# Editing a Minibinder Against a Flavihumibacter PepSY-like Protein

The target was a putative beta-lactamase-inhibitor-like PepSY-like domain-containing protein from Flavihumibacter.

Target sequence: MRSAIIAILFLSFVSLPKEGWAQIRKIPAVVTDAFKYKYRNAESVEWKDKLTHYVVYFQMNNDRYEAGFKNDGTWISSQKDITEDDVPDAVEEGLSKSKYADWEIDSYYQLIYPDDHLEYRLLVRKSDLNKRDLIFASNGRLLKDKLTL

Starting binder sequence: MISLFYYARKKDPKAYYRFLFKFTRLKIRIRRIRESGKGFSDEDIDYIIRKLRELKELIPEEEYYEALIILLA

In silico complex, binder last:
Amino acid sequence: MRSAIIAILFLSFVSLPKEGWAQIRKIPAVVTDAFKYKYRNAESVEWKDKLTHYVVYFQMNNDRYEAGFKNDGTWISSQKDITEDDVPDAVEEGLSKSKYADWEIDSYYQLIYPDDHLEYRLLVRKSDLNKRDLIFASNGRLLKDKLTL
Amino acid sequence: MISLFYYARKKDPKAYYRFLFKFTRLKIRIRRIRESGKGFSDEDIDYIIRKLRELKELIPEEEYYEALIILLA
Repeated sequence: MRSAIIAILFLSFVSLPKEGWAQIRKIPAVVTDAFKYKYRNAESVEWKDKLTHYVVYFQMNNDRYEAGFKNDGTWISSQKDITEDDVPDAVEEGLSKSKYADWEIDSYYQLIYPDDHLEYRLLVRKSDLNKRDLIFASNGRLLKDKLTL
Repeated sequence: MISLFYYARKKDPKAYYRFLFKFTRLKIRIRRIRESGKGFSDEDIDYIIRKLRELKELIPEEEYYEALIILLA
């Protein structure tokens, strides 16, 4: 069965929870309360249980986010989908100095942490079989370089 | 690519690397549009014009014209 049909069926079930559904019943109240307090205007909320923590996918002001919470409700970090234009000058410089300067960039993310520092995640590709997950400090220093797939 | 933009790199290395980032993204975008066969939408043209203005501000004018030739070839 094609993945688009599966996604449509999943989205149809998710679209019903507002009135009679407790689709997130297993999520502890301390976690959902922490999320609602931090992201009061969140829409299109979808939870995932990662066993050691929870991840929530949501939208806010037409921006896509994900956030992680410990089982006790402690916020771990968030990731915001951003565009090329949202990338700091220093990160642009850092990428251009790296061996990935001429690679395609499939996705841009801002990573947000409890101590208020920001990091930038760029998913880069030379080919379908050669993809990297790069994390830059806001000053352009490359912090992590991991194979993706 | 190093020798093509020698004066930009020498004059202001930080601006040069920002130029290289933007130039590379623009070159890839234009290539994708040409390969799609669908032509340039108004959104594509707005993006290109805005990026060309940014490139012009980052490097010397002579090398900006060299960048244009590469992008439009």

All structures and binding outcomes here were predicted by computer rather than measured.

## 1. Candidate L20S

Consider L20S, in binder helix 2. Relative to the parent, here the starting design, predicted affinity was lowered. L20 had rested against target S96, which serine only grazed, and binder F21 lost its contact with target E84. The small polar side chain probably covered this surface less well than leucine, and the edit was dropped.

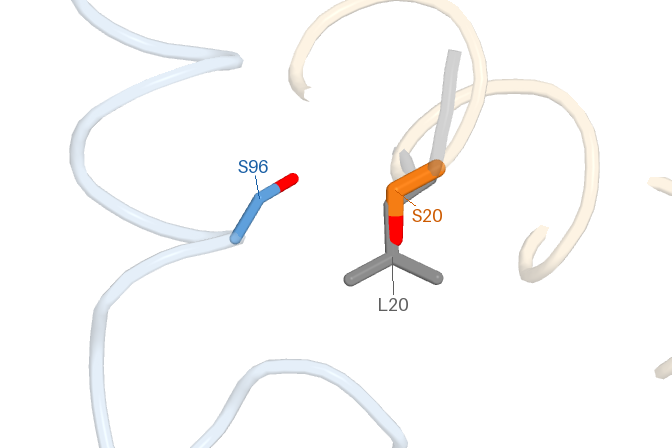
L20S beside target S96, with the old side chain in gray, the new one in orange and the target in blue. These views use one predicted model apiece and draw its polar contacts as dashes; a bond that most other predictions lack is treated as absent in the text.

## 2. Candidate R18K and R50Q

Per the model, R18K with R50Q probably lowered affinity, so the parent stayed. R18 in binder helix 2 had formed a salt bridge with target D89, and R50 in helix 3 another with target D85. The candidate could not be placed reliably on the target. Lysine shortened one positive side chain and glutamine neutralized the other, so either could have been responsible.

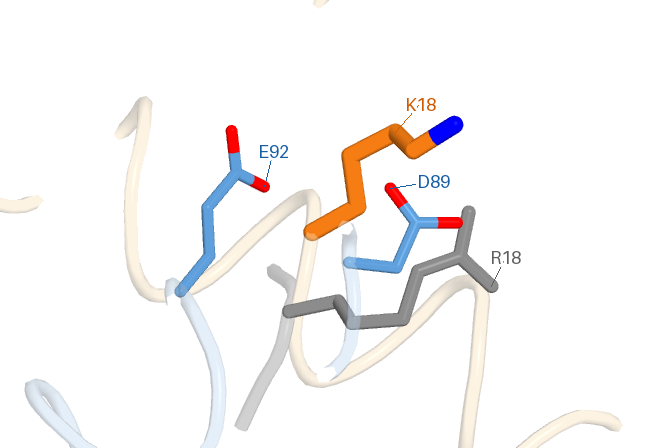
R18K with target D89 and E92.

## 3. Candidate F21Y

The predicted affinity conferred by F21Y trailed the parent's by a wide margin, and the edit was rejected. F21, in binder helix 2, had nestled among target E84, E92, L95 and I105, with a backbone hydrogen bond to target S96. Tyrosine gave no dependable binding geometry. Its added hydroxyl may have been too bulky or too polar for this partly hydrophobic site.

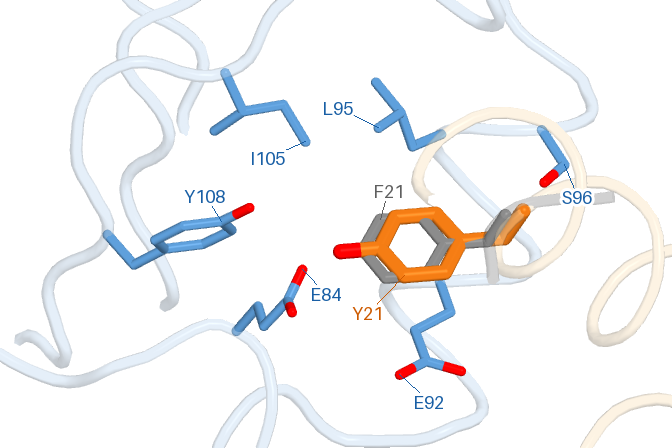
F21Y among target E84, E92, L95, S96, I105 and Y108.

## 4. Candidate F40Y

Consider F40Y, in a binder loop. Computed affinity rose above the parent's, and this candidate became the new parent. Neither ring made lasting contact with the target, so the contacts did not explain the gain.

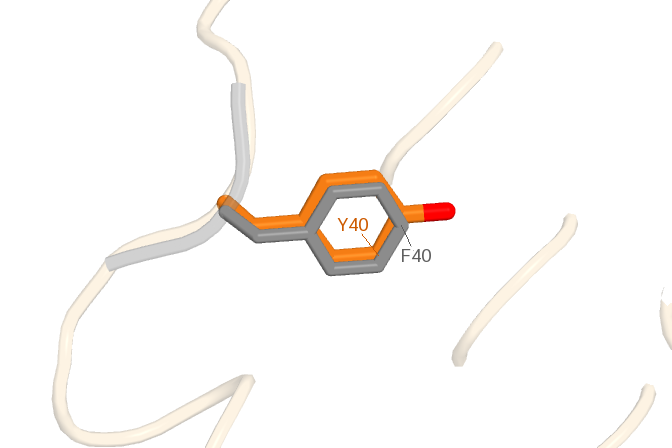
F40Y, with no target residue near enough to draw.

## 5. Candidate Y17F

According to the model, Y17F probably left affinity about the same, and the parent was kept. Either residue, in binder helix 2, lay against target E93, S96 and K97 and made a backbone hydrogen bond to S96. The hydroxyl therefore seemed dispensable.

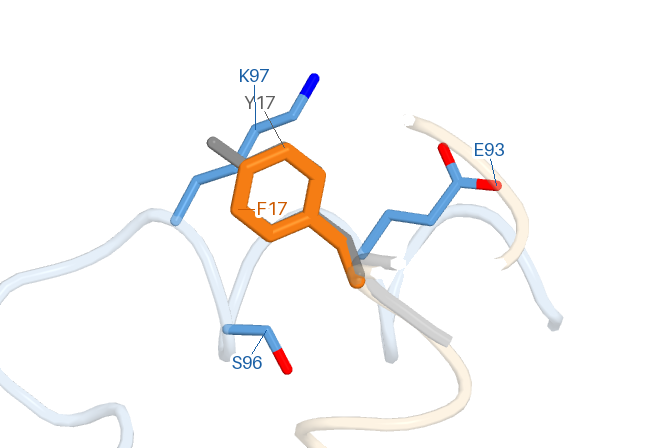
Y17F against target E93, S96 and K97.

## 6. Candidate R25K and R32K

The modelled affinity conferred by R25K with R32K, both in binder helix 2, fell far below the parent's, and the pair was discarded. R25 had touched target E84 and I105 and hydrogen-bonded to the backbone of target A101 and W103. Binder R32 had formed a salt bridge with target E104, close to the like charge of target R125.

No trustworthy arrangement of the complex emerged. Since lysine preserved the charge, arginine's reach or its branched set of hydrogen bond donors probably mattered at one or both positions.

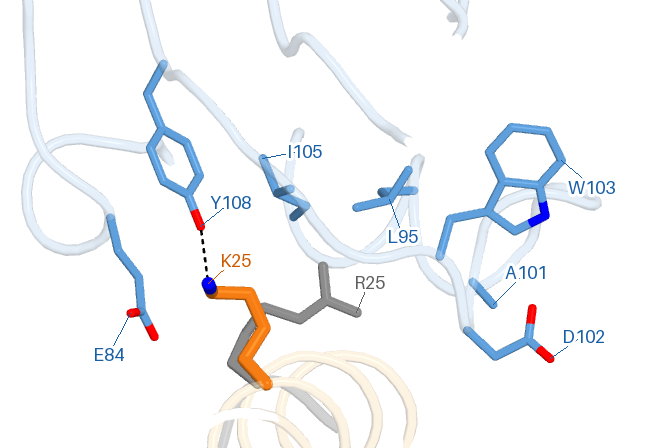
R25K near target E84, A101, W103 and I105.

## 7. Candidate K22Y

Consider K22Y, in binder helix 2. Predicted affinity was lowered, and the parent stood. K22 had formed a salt bridge with target E92, whereas tyrosine leaned on E92 and hydrogen-bonded to it. Binder R18 gained a salt bridge to E92, but binder K14 lost its bridge to target E93, and binder R25 its packing against target E84. The new contacts apparently did not repay these losses.

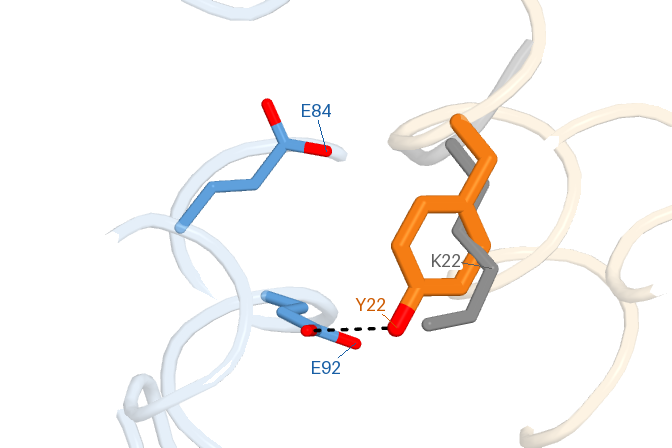
K22Y with target E84 and E92.

## 8. Candidate I28V and R32A

Per the model, I28V with R32A probably lowered affinity sharply, and neither was kept. Both positions in binder helix 2 had engaged target E104. Valine scarcely reached it, and alanine gave up the salt bridge. Binder K14 also lost its bridge to target E93, binder T24 its contact with target D102, and binder R25 its hydrogen bond to target A101. Shortening both side chains may have loosened the helix's fit, though their separate effects were unresolved.

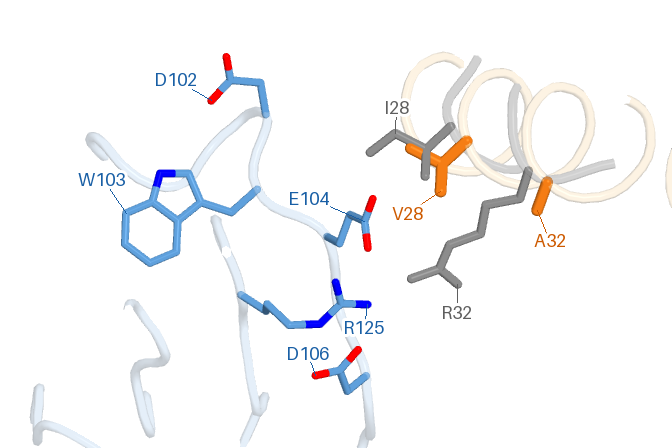
I28V and R32A near target D102, W103, E104, D106 and R125.

## 9. Candidate L20I and F21H

The affinity expected from L20I with F21H lagged far behind that of the parent, which was retained. Binder L20 had contacted target S96, and binder F21 the patch around target L95 and I105, but the candidate's placement was uncertain. Histidine's polar ring may have suited that patch poorly, in keeping with F21Y, although this candidate alone could not separate the edits.

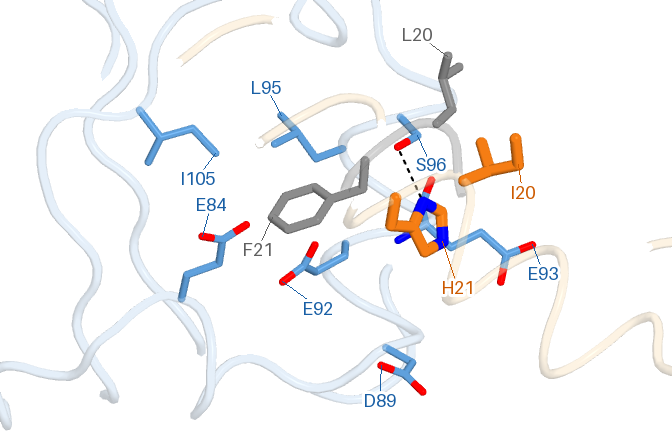
F21H and L20I near target E84, E92, L95, S96 and I105.

## 10. Candidate S3Y and K56R

Consider S3Y in a binder loop, together with K56R in helix 3. Computed affinity was neither appreciably raised nor lowered, and the edits were not carried forward. This was consistent with neither position steadily touching the target, before or after.

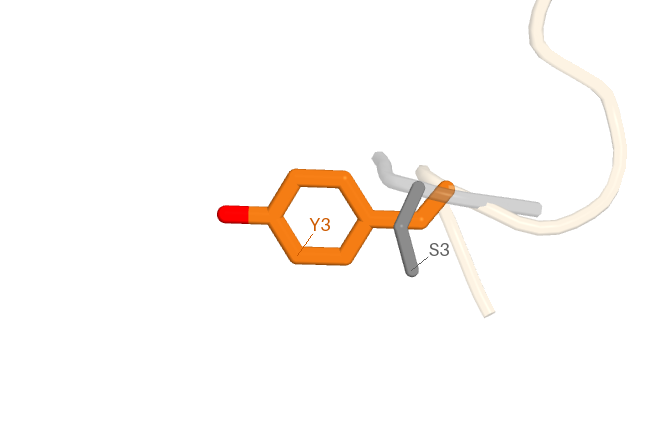
S3Y, with no target residue within drawing range.

## 11. Candidate R18M and I28M

In the model, R18M with I28M probably weakened binding greatly, so the parent remained. Binder R18 had lain against target D89 in a salt bridge, and binder I28 against target E104. The new complex could not be modelled with confidence. Losing the positive charge was a plausible cause, but so was exchanging branched isoleucine for flexible methionine.

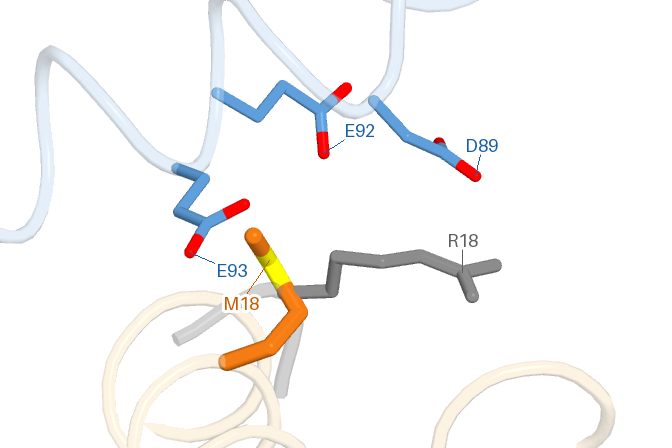
R18M with target D89, E92 and E93.

## 12. Candidate I28F

The predicted affinity conferred by I28F exceeded the parent's, and the edit joined F40Y in a new parent. Isoleucine had touched only target E104, whereas phenylalanine spread across target D102, W103 and E104. The broad, flat ring probably fitted this junction of loop and strand better. The gain came even though binder F21 lost contact with target E84 and binder R25 lost its hydrogen bond to target A101.

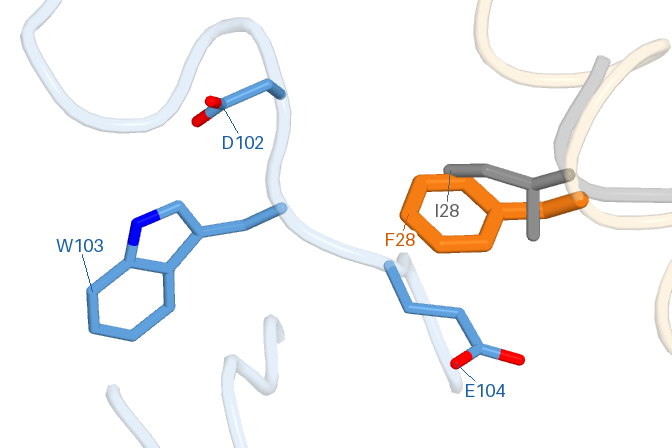
I28F beside target D102, W103 and E104.

## 13. Candidate R25Y

Consider R25Y. Relative to the parent, modelled affinity dropped steeply, and the edit was rejected. Binder R25 had lain along target E84 and I105 and hydrogen-bonded to the backbone of target W103. With tyrosine, the binder found no convincing position. A rigid, neutral ring probably could not reproduce arginine's reach to the backbone in these acidic surroundings.

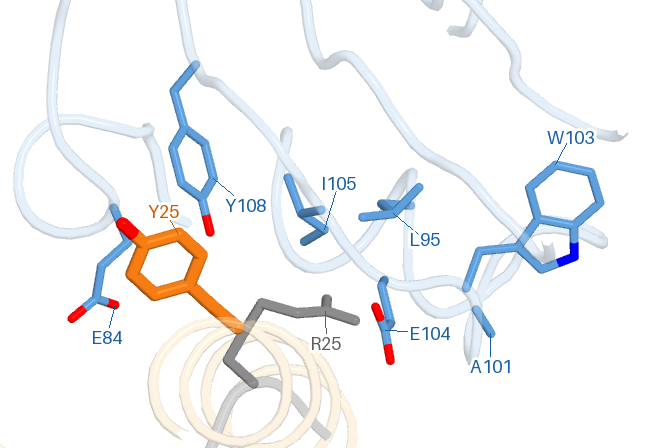
R25Y near target E84, A101, W103, E104 and I105.

## 14. Candidate L20I

Per the model, L20I probably made little difference to affinity, and the parent kept its leucine. Isoleucine rested against target S96, as leucine had. This pointed to F21H as the likelier cause of the loss in candidate 9, although the parent had since changed.

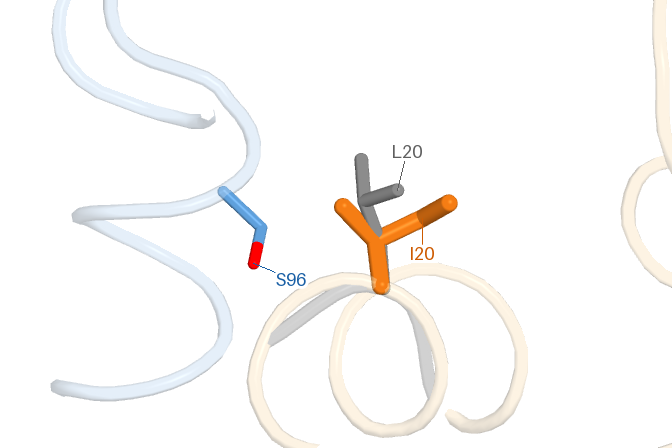
L20I beside target S96.

## 15. Candidate F21I and R50K

The computed affinity conferred by F21I with R50K fell far short of the parent's, and both were dropped. Binder F21 had fitted against target E92, L95 and I105, while binder R50 had paired with target D85. The new contacts could not be reliably assigned. Isoleucine remained hydrophobic and lysine positive, suggesting that shape also mattered at one or both sites.

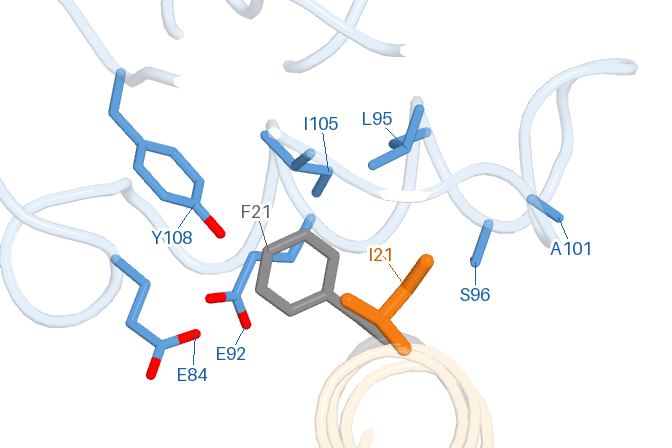
F21I among target E84, E92, L95, S96 and I105.

## 16. Candidate F28D

Consider F28D. Predicted affinity was lowered relative to the parent, which was kept. The ring's packing across target D102, W103 and E104 vanished, and aspartate set a negative charge beside E104. Binder R31 gained a salt bridge with that glutamate, apparently too little to offset the lost packing and likely repulsion.

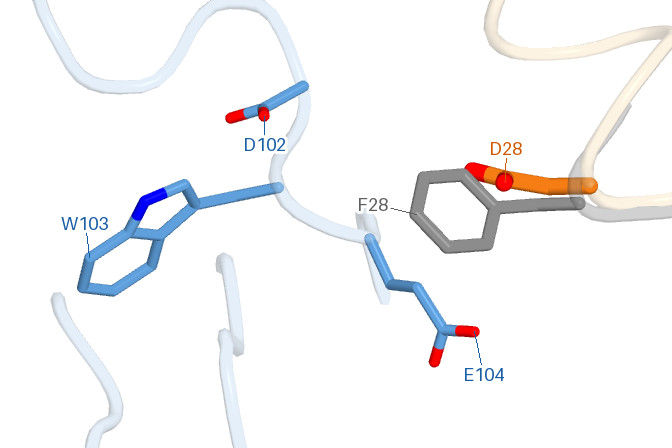
F28D beside target D102, W103 and E104.

## 17. Candidate R34K and L55I

According to the model, R34K in binder helix 2 with L55I in helix 3 probably boosted affinity, and both were adopted. Neither position held a steady contact with the target before or after. The contacts thus left the gain unexplained, and neither edit could be credited alone.

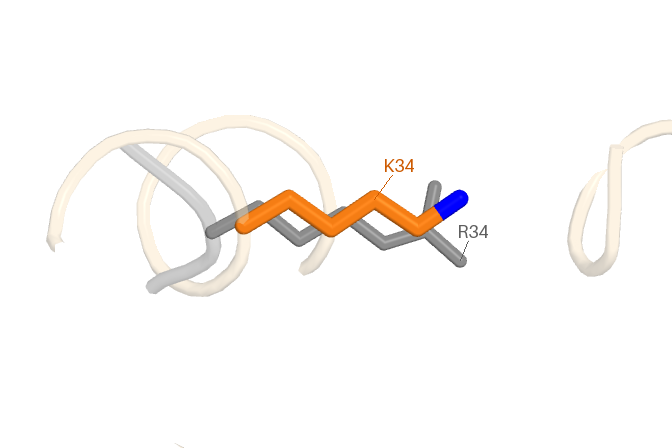
R34K, with no target residue close enough to show.

## The final design and what the target wanted

The best design overall was candidate 17: MISLFYYARKKDPKAYYRFLFKFTRLKFRIRRIKESGKGYSDEDIDYIIRKLREIKELIPEEEYYEALIILLA

It carried I28F, R34K, F40Y and L55I. Its predicted binding was far better than that of the starting design, and its interface was modelled with confidence. Among these edits, only I28F directly contacted the target.

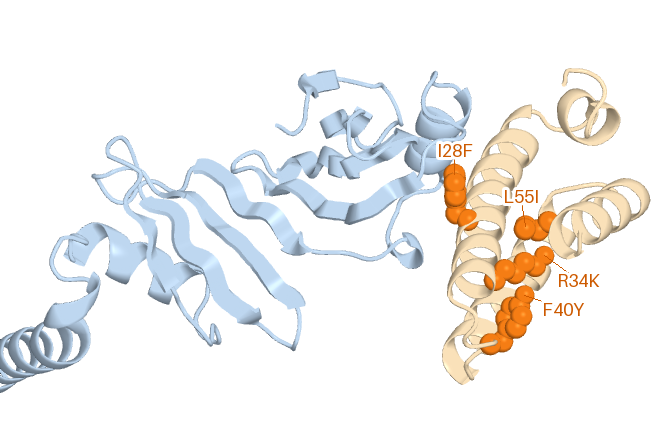
The whole final complex, with the target in pale blue, the binder in pale orange and the side chains changed by I28F, R34K, F40Y and L55I as orange spheres.

The predictions favored nonpolar packing along binder helix 2, bordered by positive charges. They preferred phenylalanine at position 21 against target L95 and I105, arginine at 25 reaching the backbone of target W103, and phenylalanine at 28 across target D102 to E104. Beside target S96, binder position 17 accepted tyrosine or phenylalanine, and position 20 leucine or isoleucine.

Around this center, the favored design matched the target's acidic surface. Binder K14, R18, K22 and R32 paired with target E93, D89, E92 and E104, respectively. From binder helix 3, R50 and K51 bridged to target D85, while K51 and Y47 engaged target E84.

The predictions argued against serine at binder position 20, tyrosine at 21, 22 or 25, and aspartate at 28. Every paired edit that replaced binder F21 or an interface arginine also fared worse, even when charge or hydrophobicity was conserved, although those pairs did not establish each residue's share.